Tuning a minibinder against an FkbM methyltransferase domain protein

The starting design was a 75-residue minibinder of five strands and a helix, lying along an exposed strand of its target, a methyltransferase FkbM domain-containing protein from Alphaproteobacteria. All structures and effects on binding described here came from computational prediction, and none was measured.

Target sequence: MPCNTRFGSIPRASLFPPDRQACMKVKTLLAAGAEPLEQTSALPVFPIAETRFGRMFTLQGDSVISRSLRVYGEFAGDEVDSILSLVRVGDHVLDLEANIGFHTLALARTVGPTGHVISVEPQHYCFQLLCANVTANQLTTVNCIRAGVGDVPGTCAVPRHDPVRRHNAGATPVSLEPGAAHPTDTVPLITVDSLALPRCDMIKIDTEGFEDRVALGARRTLATLRPALYIEIHDRDKLQRLHGLLQPLGYSLLLHRTRFFRSANAAGEPVNVFSPNTGGTALIALPPGRSPSGPLPGETRSLG

Starting binder sequence: DEIEVDIEMILVNDENGKRVFDMTVKSGGRKRYFILIYNKKDDTIRLISDFNEVTLTPKTSPLYDVLKDIIDQFD

Here is the predicted structure of the unmutated complex.
Amino acid sequence: MPCNTRFGSIPRASLFPPDRQACMKVKTLLAAGAEPLEQTSALPVFPIAETRFGRMFTLQGDSVISRSLRVYGEFAGDEVDSILSLVRVGDHVLDLEANIGFHTLALARTVGPTGHVISVEPQHYCFQLLCANVTANQLTTVNCIRAGVGDVPGTCAVPRHDPVRRHNAGATPVSLEPGAAHPTDTVPLITVDSLALPRCDMIKIDTEGFEDRVALGARRTLATLRPALYIEIHDRDKLQRLHGLLQPLGYSLLLHRTRFFRSANAAGEPVNVFSPNTGGTALIALPPGRSPSGPLPGETRSLG
Amino acid sequence: DEIEVDIEMILVNDENGKRVFDMTVKSGGRKRYFILIYNKKDDTIRLISDFNEVTLTPKTSPLYDVLKDIIDQFD
Repeated sequence: MPCNTRFGSIPRASLFPPDRQACMKVKTLLAAGAEPLEQTSALPVFPIAETRFGRMFTLQGDSVISRSLRVYGEFAGDEVDSILSLVRVGDHVLDLEANIGFHTLALARTVGPTGHVISVEPQHYCFQLLCANVTANQLTTVNCIRAGVGDVPGTCAVPRHDPVRRHNAGATPVSLEPGAAHPTDTVPLITVDSLALPRCDMIKIDTEGFEDRVALGARRTLATLRPALYIEIHDRDKLQRLHGLLQPLGYSLLLHRTRFFRSANAAGEPVNVFSPNTGGTALIALPPGRSPSGPLPGETRSLG
Repeated sequence: DEIEVDIEMILVNDENGKRVFDMTVKSGGRKRYFILIYNKKDDTIRLISDFNEVTLTPKTSPLYDVLKDIIDQFD
């Protein structure tokens, strides 16, 4: 049985190929009350992590982001530092597919009380936690929108995990096996251009294979407002399409690679809990006259 | 007083004298997720959940023996 991936697709095609993984499955008996393996809460909880940008409610269970926040107090510290180098105090920023809001918090604190952040997240519990984390950290400059983002307006279906189904006898079971029917939510699908923004200084895009469509839906914003872009890259074909869209608009393009683990993480945890080569690759697109405010940790390569 | 559990471990990282596993425990229709760090130097197990972290040693818990037996199957 392969290990389950949680909360959407984990790309198989990556500039950081996954390591081979050995897996063991064992059925056994444990003494009743064997902490920490026994869950004692009668109600679902959303564990709190102390992060470098504030306390955050996280998703119970395994997600890459929530796991990293618990262990390190940050997620992909070199990546977030690189993202923050693209913004200034007072900037207006989009965080597209914001998840539970780690980058939203980071961006909001960096742009400050004179700036503005719009965070867009389609997934039910990620959106609820995004909103809660923004509110709990008193970040009044953040506007959260529950929607998908793409190239044309419409609706999209997103799967829903129900972390409370074991405590609610009326809940429809969510299968933990591939191919089972999952409840889905229908949410709006918007474009960046449909937001009719009067200002946009930077956009973070991590849409799990929709990055080129997001850029197409932003073509007016890109042409007129010229935001800097930080775009997660999951395959070479998407990179080529983005390059072809952005280069004629006069953007300078950098390919940027970071690891999820760094020894100088916010919690000082010395153990890498990710596979040795696990990390992210991003396309950084800089409009004329814009440069990072500081060094880009990790590896950077110009694409012209 | 014993309960049946299904334990799944995936070896994630084996570097610098430490083995790191993703661990899933299913009991009573619920799943729990852990990071397990086995330190080869001192035989300790750090078990990190969403809620807390505990360190297990051979002398502190019968749970250690169960987990160590599974860890050893990766050899």

The binder's first strand paired with the target's strand through backbone hydrogen bonds running from target Ala22 to Ala32. Binder residues 12 to 20 met the target loop spanning Val271 to Pro276, while binder Asp22 formed a salt bridge with target Arg67. The binder's helix rested against the target strand, and its loop around Phe51 reached target Pro47 and Gln60. Each mutant was built on the reference, meaning the best design so far, and compared with it. Swaps always refer to binder positions.

The first mutant changed arginine 30 to lysine in the third strand, where the arginine hydrogen bonded to the backbone of target Ser41. Predicted binding was unchanged. The lysine kept the positive charge but found no lasting partner, suggesting that the original bond contributed little.

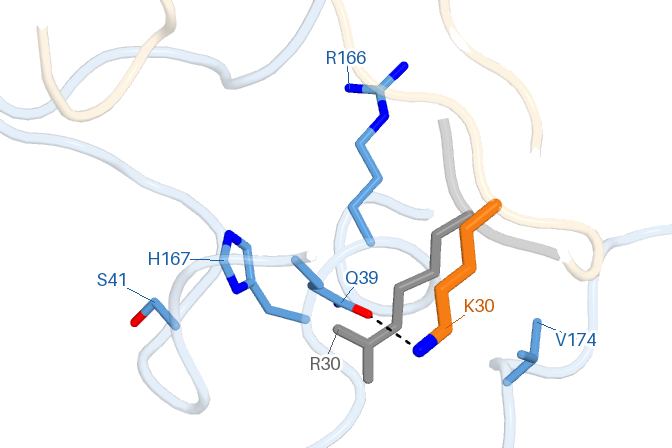
Arginine 30 to lysine near target Gln39 and Ser41, with the old side chain in gray, the new one in orange and target residues in blue. Only one of the repeated predictions is pictured each time, with dashes for its possible hydrogen bonds; the discussion ignores those that don't recur across predictions.

Next came phenylalanine 51 to glutamine, replacing a loop ring that lay against target Val45, Pro47 and Gln60. The swap was predicted to be neutral. Glutamine touched target Pro44 instead, and binder Asp22 gained a salt bridge to target Arg166, so new contacts may have offset the loss of the ring.

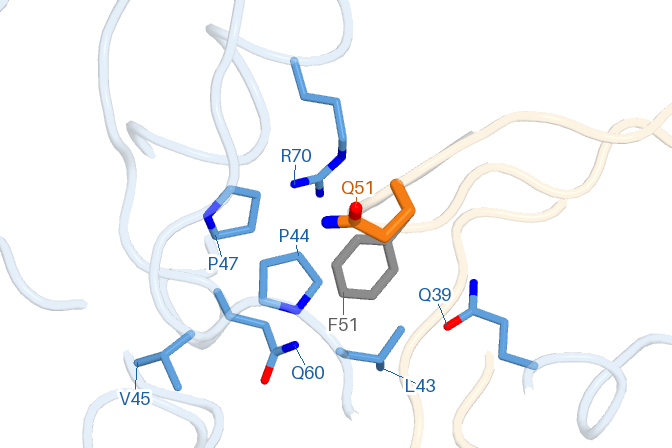
Phenylalanine 51 to glutamine, with target Pro44, Val45, Pro47 and Gln60.

One mutant combined valine 25 to phenylalanine with aspartate 50 to glycine. The valine, in the second strand, only grazed target Leu37; the aspartate, in a loop, touched target Pro47 and Gln60 and hydrogen bonded to the backbone of target Gly61. By the model, the pair was about as likely to bind as the reference. Phe25 reached target Leu30, Glu35 and Pro36, while Gly50 merely brushed target Arg70. The two effects may have cancelled.

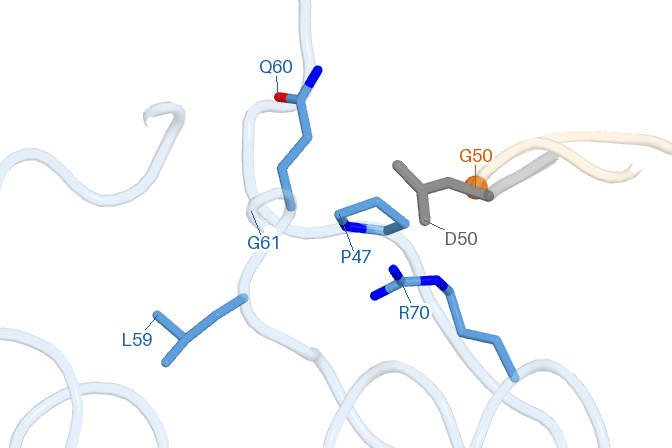
Aspartate 50 to glycine, with target Pro47, Gln60, Gly61 and Arg70.

Valine 12 to asparagine was then paired with isoleucine 35 to glutamine. Val12, in the first strand, leaned on target Phe274 and made a backbone hydrogen bond to target Ser275, while Ile35, in the third, touched target Arg67 and Val273. This mutant was a far poorer predicted binder, and the model could not place it with confidence. Polar amides are costly to bury against hydrophobic residues, which may explain the result, though either swap could have been responsible.

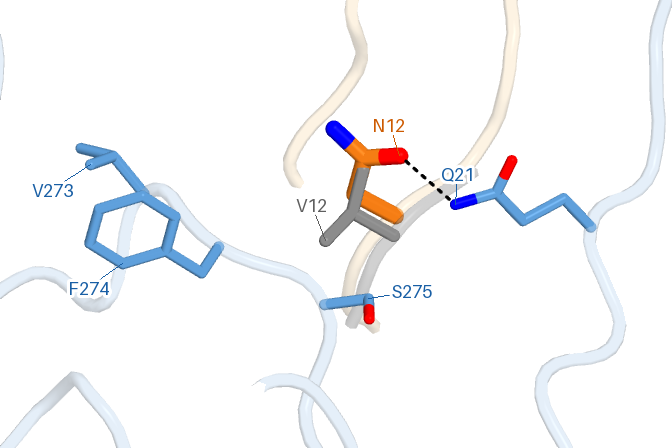
Valine 12 to asparagine, with target Val273, Phe274 and Ser275.

Another mutant carried valine 5 to alanine and phenylalanine 51 to tyrosine. Val5 sat in the paired strand against target Thr28 and Leu30, and Phe51 still lay on target Val45, Pro47 and Gln60. Predicted binding improved, and this became the reference. Ala5 kept the backbone bond to target Thr28 and the contact with Leu30, while binder Ile7 now touched that threonine. Tyr51 rested on target Leu43, Pro44 and Pro47 and hydrogen bonded to the Pro44 backbone. A ring tipped with a hydroxyl plausibly suits a patch offering both nonpolar surface and exposed backbone, but neither swap was tested alone.

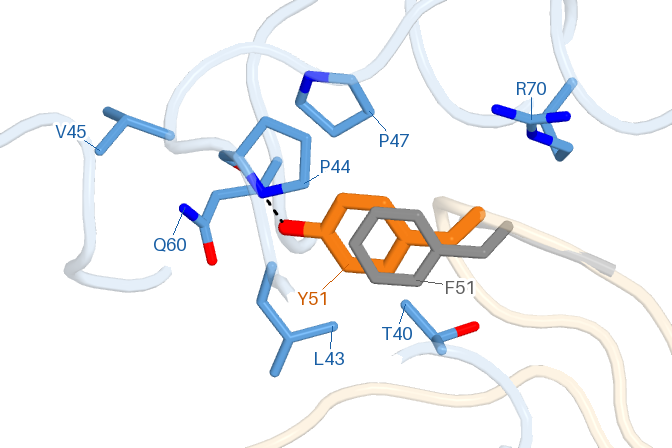
Phenylalanine 51 to tyrosine, with target Leu43, Pro44, Val45 and Pro47.

With Ala5 and Tyr51 in place, valine 54 to arginine altered a fifth-strand residue that had no consistent target contact in this reference. It brought neither a predicted gain nor a loss. The arginine also failed to engage the target, which probably explains why the added charge made no difference.

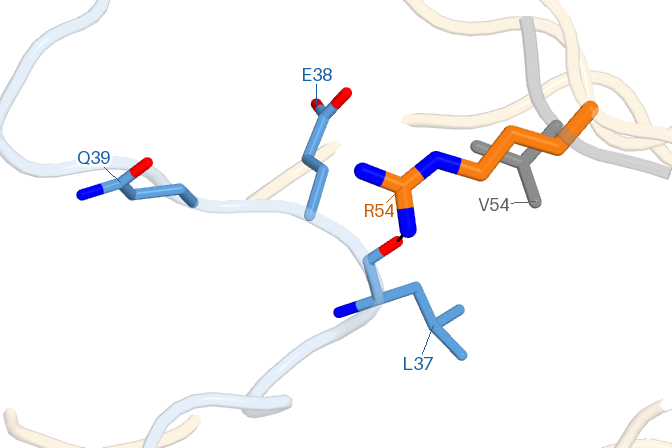
Valine 54 to arginine, with target Leu37, Glu38 and Gln39.

In the helix, glutamine 73 to arginine replaced a side chain resting on target Met24. Predicted binding stayed level. Arginine touched the same methionine, presumably because either side chain can offer it a stretch of methylene groups.

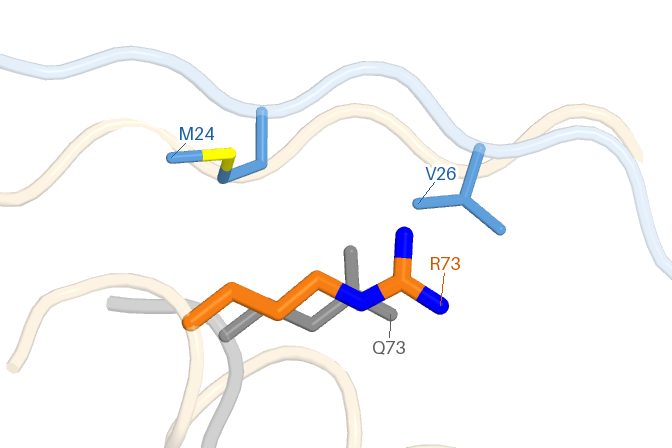
Glutamine 73 to arginine, with target Met24 and Val26.

Methionine 9 to isoleucine changed a first-strand residue whose backbone hydrogen bonded to target Met24. This was predicted to be neutral. Isoleucine preserved the bond and added side-chain contact with that methionine, although binder Tyr33 lost its hold on target Arg166. One hydrophobic, strand-compatible residue seemed to serve as well as another.

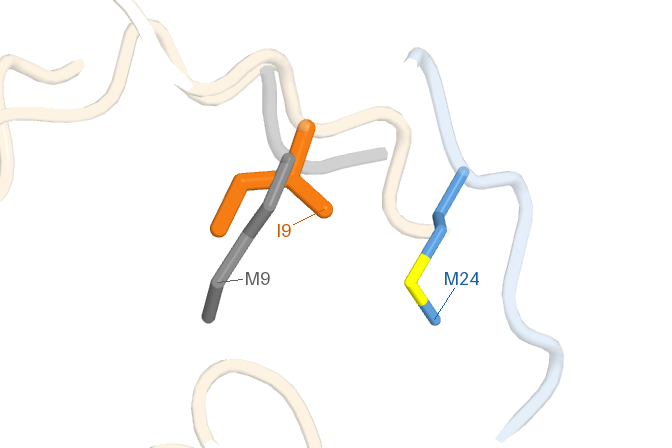
Methionine 9 to isoleucine, with target Met24.

In the second strand, lysine 18 to tyrosine replaced a side chain lying against target Val271. The mutant was a better predicted binder and took over as the reference. Tyr18 touched the same valine and gained no new partner, so the contacts alone did not explain the result. A flat ring may cover a hydrophobic side chain better than flexible, charged lysine does, and tyrosine is also well suited to strands.

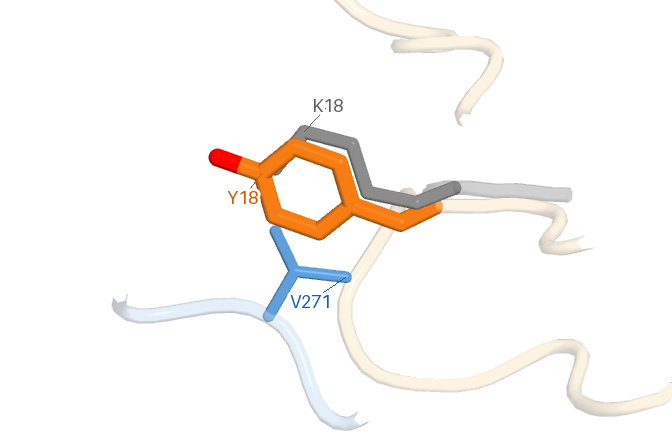
Lysine 18 to tyrosine, with target Val271.

On the reference now carrying Ala5, Tyr18 and Tyr51, glutamate 2 to threonine shortened a first-strand residue touching target Leu29 and Leu30. Predicted binding did not shift. Threonine kept only the Leu30 contact, suggesting that this end of the strand depended little on the side chain's reach or charge.

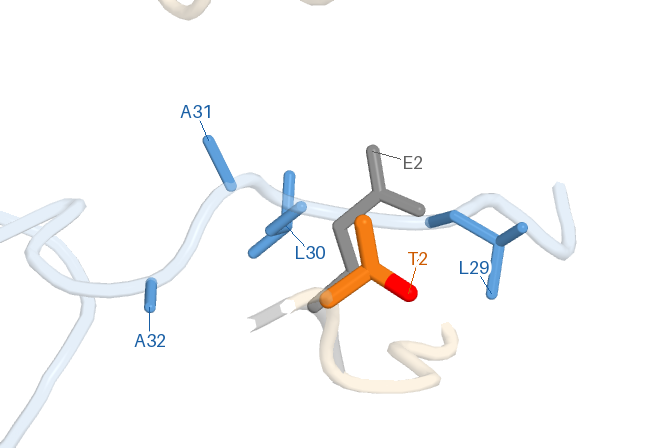
Glutamate 2 to threonine, with target Leu29 and Leu30.

Glutamate 15 to histidine was tried together with aspartate 22 to threonine. Glu15, at the end of the first strand, lay against target Pro276, and Asp22, in the second, held the salt bridge to target Arg67. The result was a large predicted loss. His15 moved to target Val271 and Asn272, bonding to the latter's backbone, while Thr22 had no stable partner. Binder Asp50 also traded its contacts with target Pro47 and Gly61 for a salt bridge to Arg70. Removing the charge that faced target Arg67 was a plausible cause, but the histidine may have contributed.

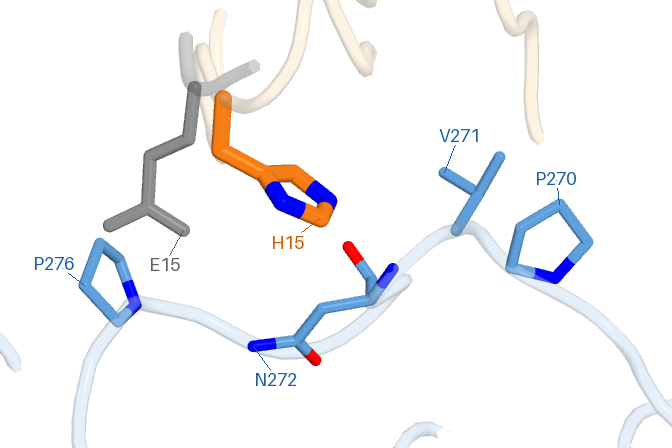
Glutamate 15 to histidine, with target Val271, Asn272 and Pro276.

Isoleucine 3 to valine trimmed a first-strand residue whose backbone paired with target Leu30. The model rated it about as likely to bind as the reference. The backbone bond survived, and the missing carbon apparently mattered little.

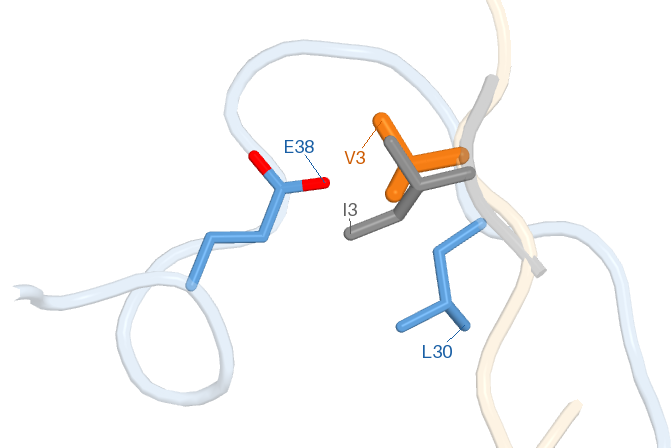
Isoleucine 3 to valine, with target Leu30 and Glu38.

A further mutant joined glutamate 2 to tyrosine with leucine 63 to lysine. Glu2 touched target Leu29 and Leu30, and Leu63, in the helix, touched target Leu37. Predicted binding was essentially unchanged. Tyr2 extended its contacts to target Ala31. Lys63 lay along target Leu30 and Leu37, bonded to the Ala31 backbone and formed salt bridges with target Glu35 and Glu38. Exposed ion pairs often barely repay the cost of displacing water, which may be why this richer set of contacts earned nothing.

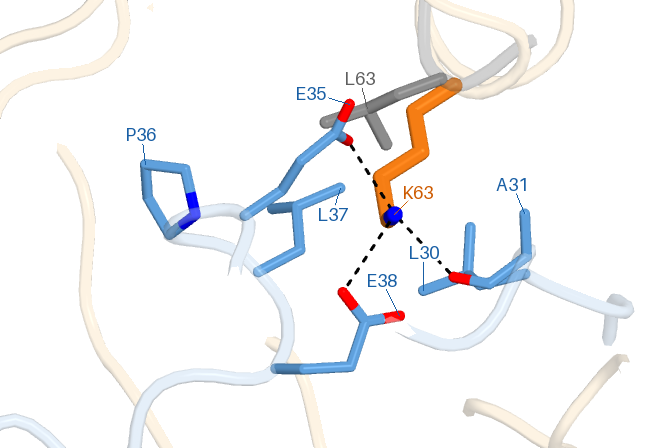
Leucine 63 to lysine, with target Leu30, Ala31, Glu35, Leu37 and Glu38.

Methionine 9 to lysine came with phenylalanine 34 to tyrosine. Met9 paired through its backbone with target Met24, and Phe34, in the third strand, rested on target Pro36 and Leu37. The combination was predicted to be strongly deleterious. Tyr34 stayed on target Leu37 and bonded to the Pro36 backbone, but Lys9 lost its backbone bond and only skimmed the target. Binder Leu11 also came unpaired from target Ala22, and the salt bridge from binder Asp6 to target Lys27 disappeared. Since isoleucine had been tolerated at position 9, the charge may have disrupted the strand pairing, though a role for Tyr34 could not be excluded.

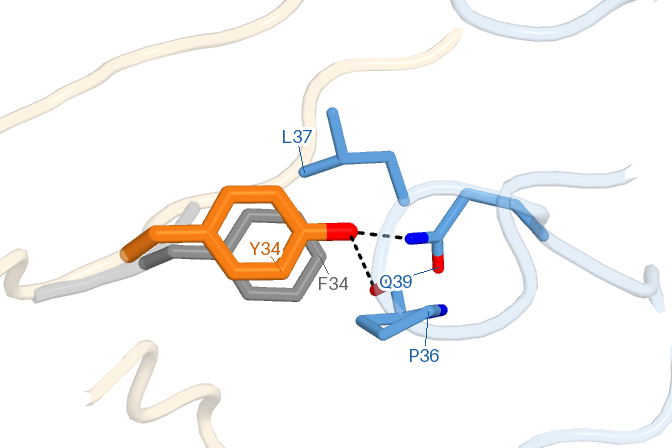
Phenylalanine 34 to tyrosine, with target Pro36, Leu37 and Gln39.

Isoleucine 7 to tryptophan was combined with arginine 30 to asparagine. Ile7 paired with target Val26 and touched target Thr28, while Arg30 now hydrogen bonded to target Gln39. Together the swaps were predicted to be neutral. Trp7 kept the pairing, hydrogen bonded to target Thr28 and reached Leu30, whereas Asn30 hardly met target Thr40. There seemed to be room for a large ring here, without any net benefit from the pair.

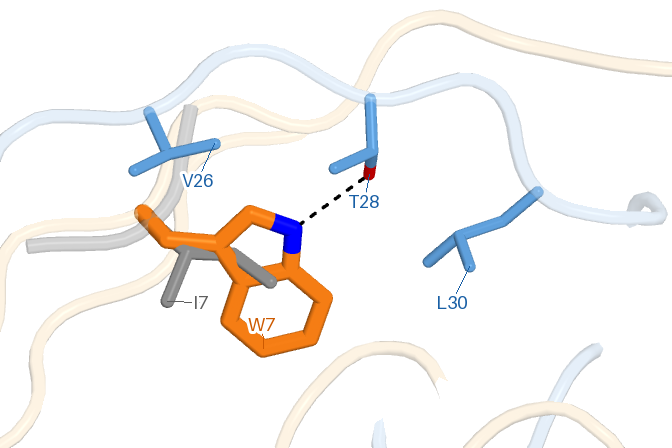
Isoleucine 7 to tryptophan, with target Val26, Thr28 and Leu30.

Glutamine 73 to arginine was tested again, now alongside Tyr18, with the glutamine still resting on target Met24. Once more, predicted binding was unchanged. Arginine kept that contact, supporting the idea that charge mattered little at this spot on the helix.

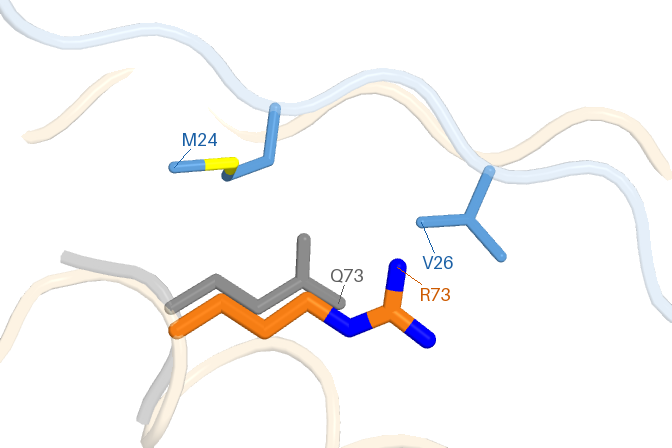
Glutamine 73 to arginine in the Tyr18 background, with target Met24 and Val26.

Valine 20 to tyrosine enlarged a second-strand residue that sat against target Val273. By the model, this mutant was much less likely to bind. Tyr20 still touched that valine and added hydrogen bonds to its backbone and to target Arg67. However, binder Val12 and Asn13 lost their contacts with target Phe274, and binder Glu15 left target Pro276. The ring was probably too bulky, prying the neighboring strand away from the target loop.

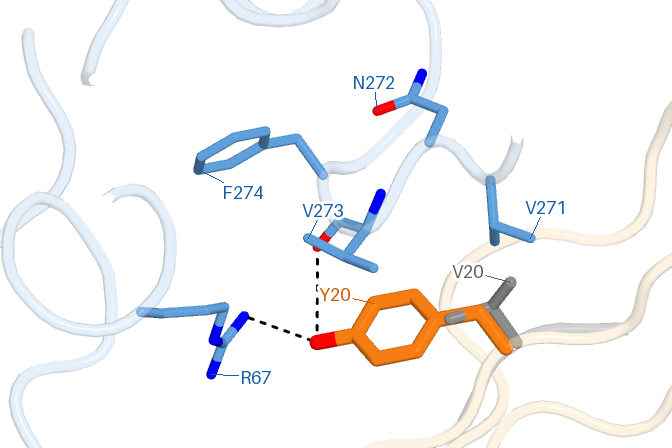
Valine 20 to tyrosine, with target Arg67, Val273 and Phe274.

The best design overall carried valine 5 to alanine, lysine 18 to tyrosine and phenylalanine 51 to tyrosine. It was a far better predicted binder than the starting design, and its interface was modelled with confidence.

Final binder sequence: DEIEADIEMILVNDENGYRVFDMTVKSGGRKRYFILIYNKKDDTIRLISDYNEVTLTPKTSPLYDVLKDIIDQFD

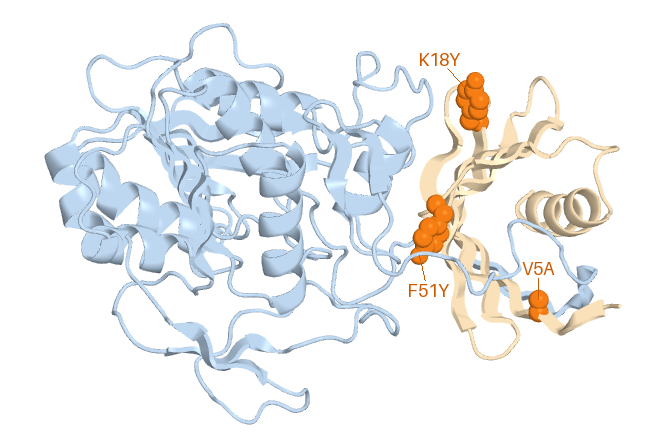
The final complex, with the target in pale blue, the binder in pale orange and the side chains that differ from the start as orange spheres.

For this target, the predictions favor a binder whose first strand stays paired with target Ala22 through Ala32, with a hydrophobic residue such as methionine or isoleucine at binder position 9. Against the target loop from Val271 to Pro276, they favor tyrosine at binder position 18, a compact valine at 20, and retaining the nonpolar Val12 and Ile35. They also support keeping binder Asp22 opposite target Arg67, and Tyr51 by target Pro44 together with the small Ala5, although the evidence for positions 5, 12, 22, 35 and 51 rests on paired swaps. Binder positions 2, 3, 30, 54 and 73 tolerated the alternatives tried.

The clearest thing to avoid is bulk at binder position 20. The predictions also disfavor polar amides at 12 and 35 together, lysine at 9 with tyrosine at 34, and histidine at 15 with loss of the acid at 22. New hydrogen bonds and salt bridges did not reliably improve predicted binding, and they were a poor trade when the strand pairing or the contacts with target Phe274 and Pro276 gave way.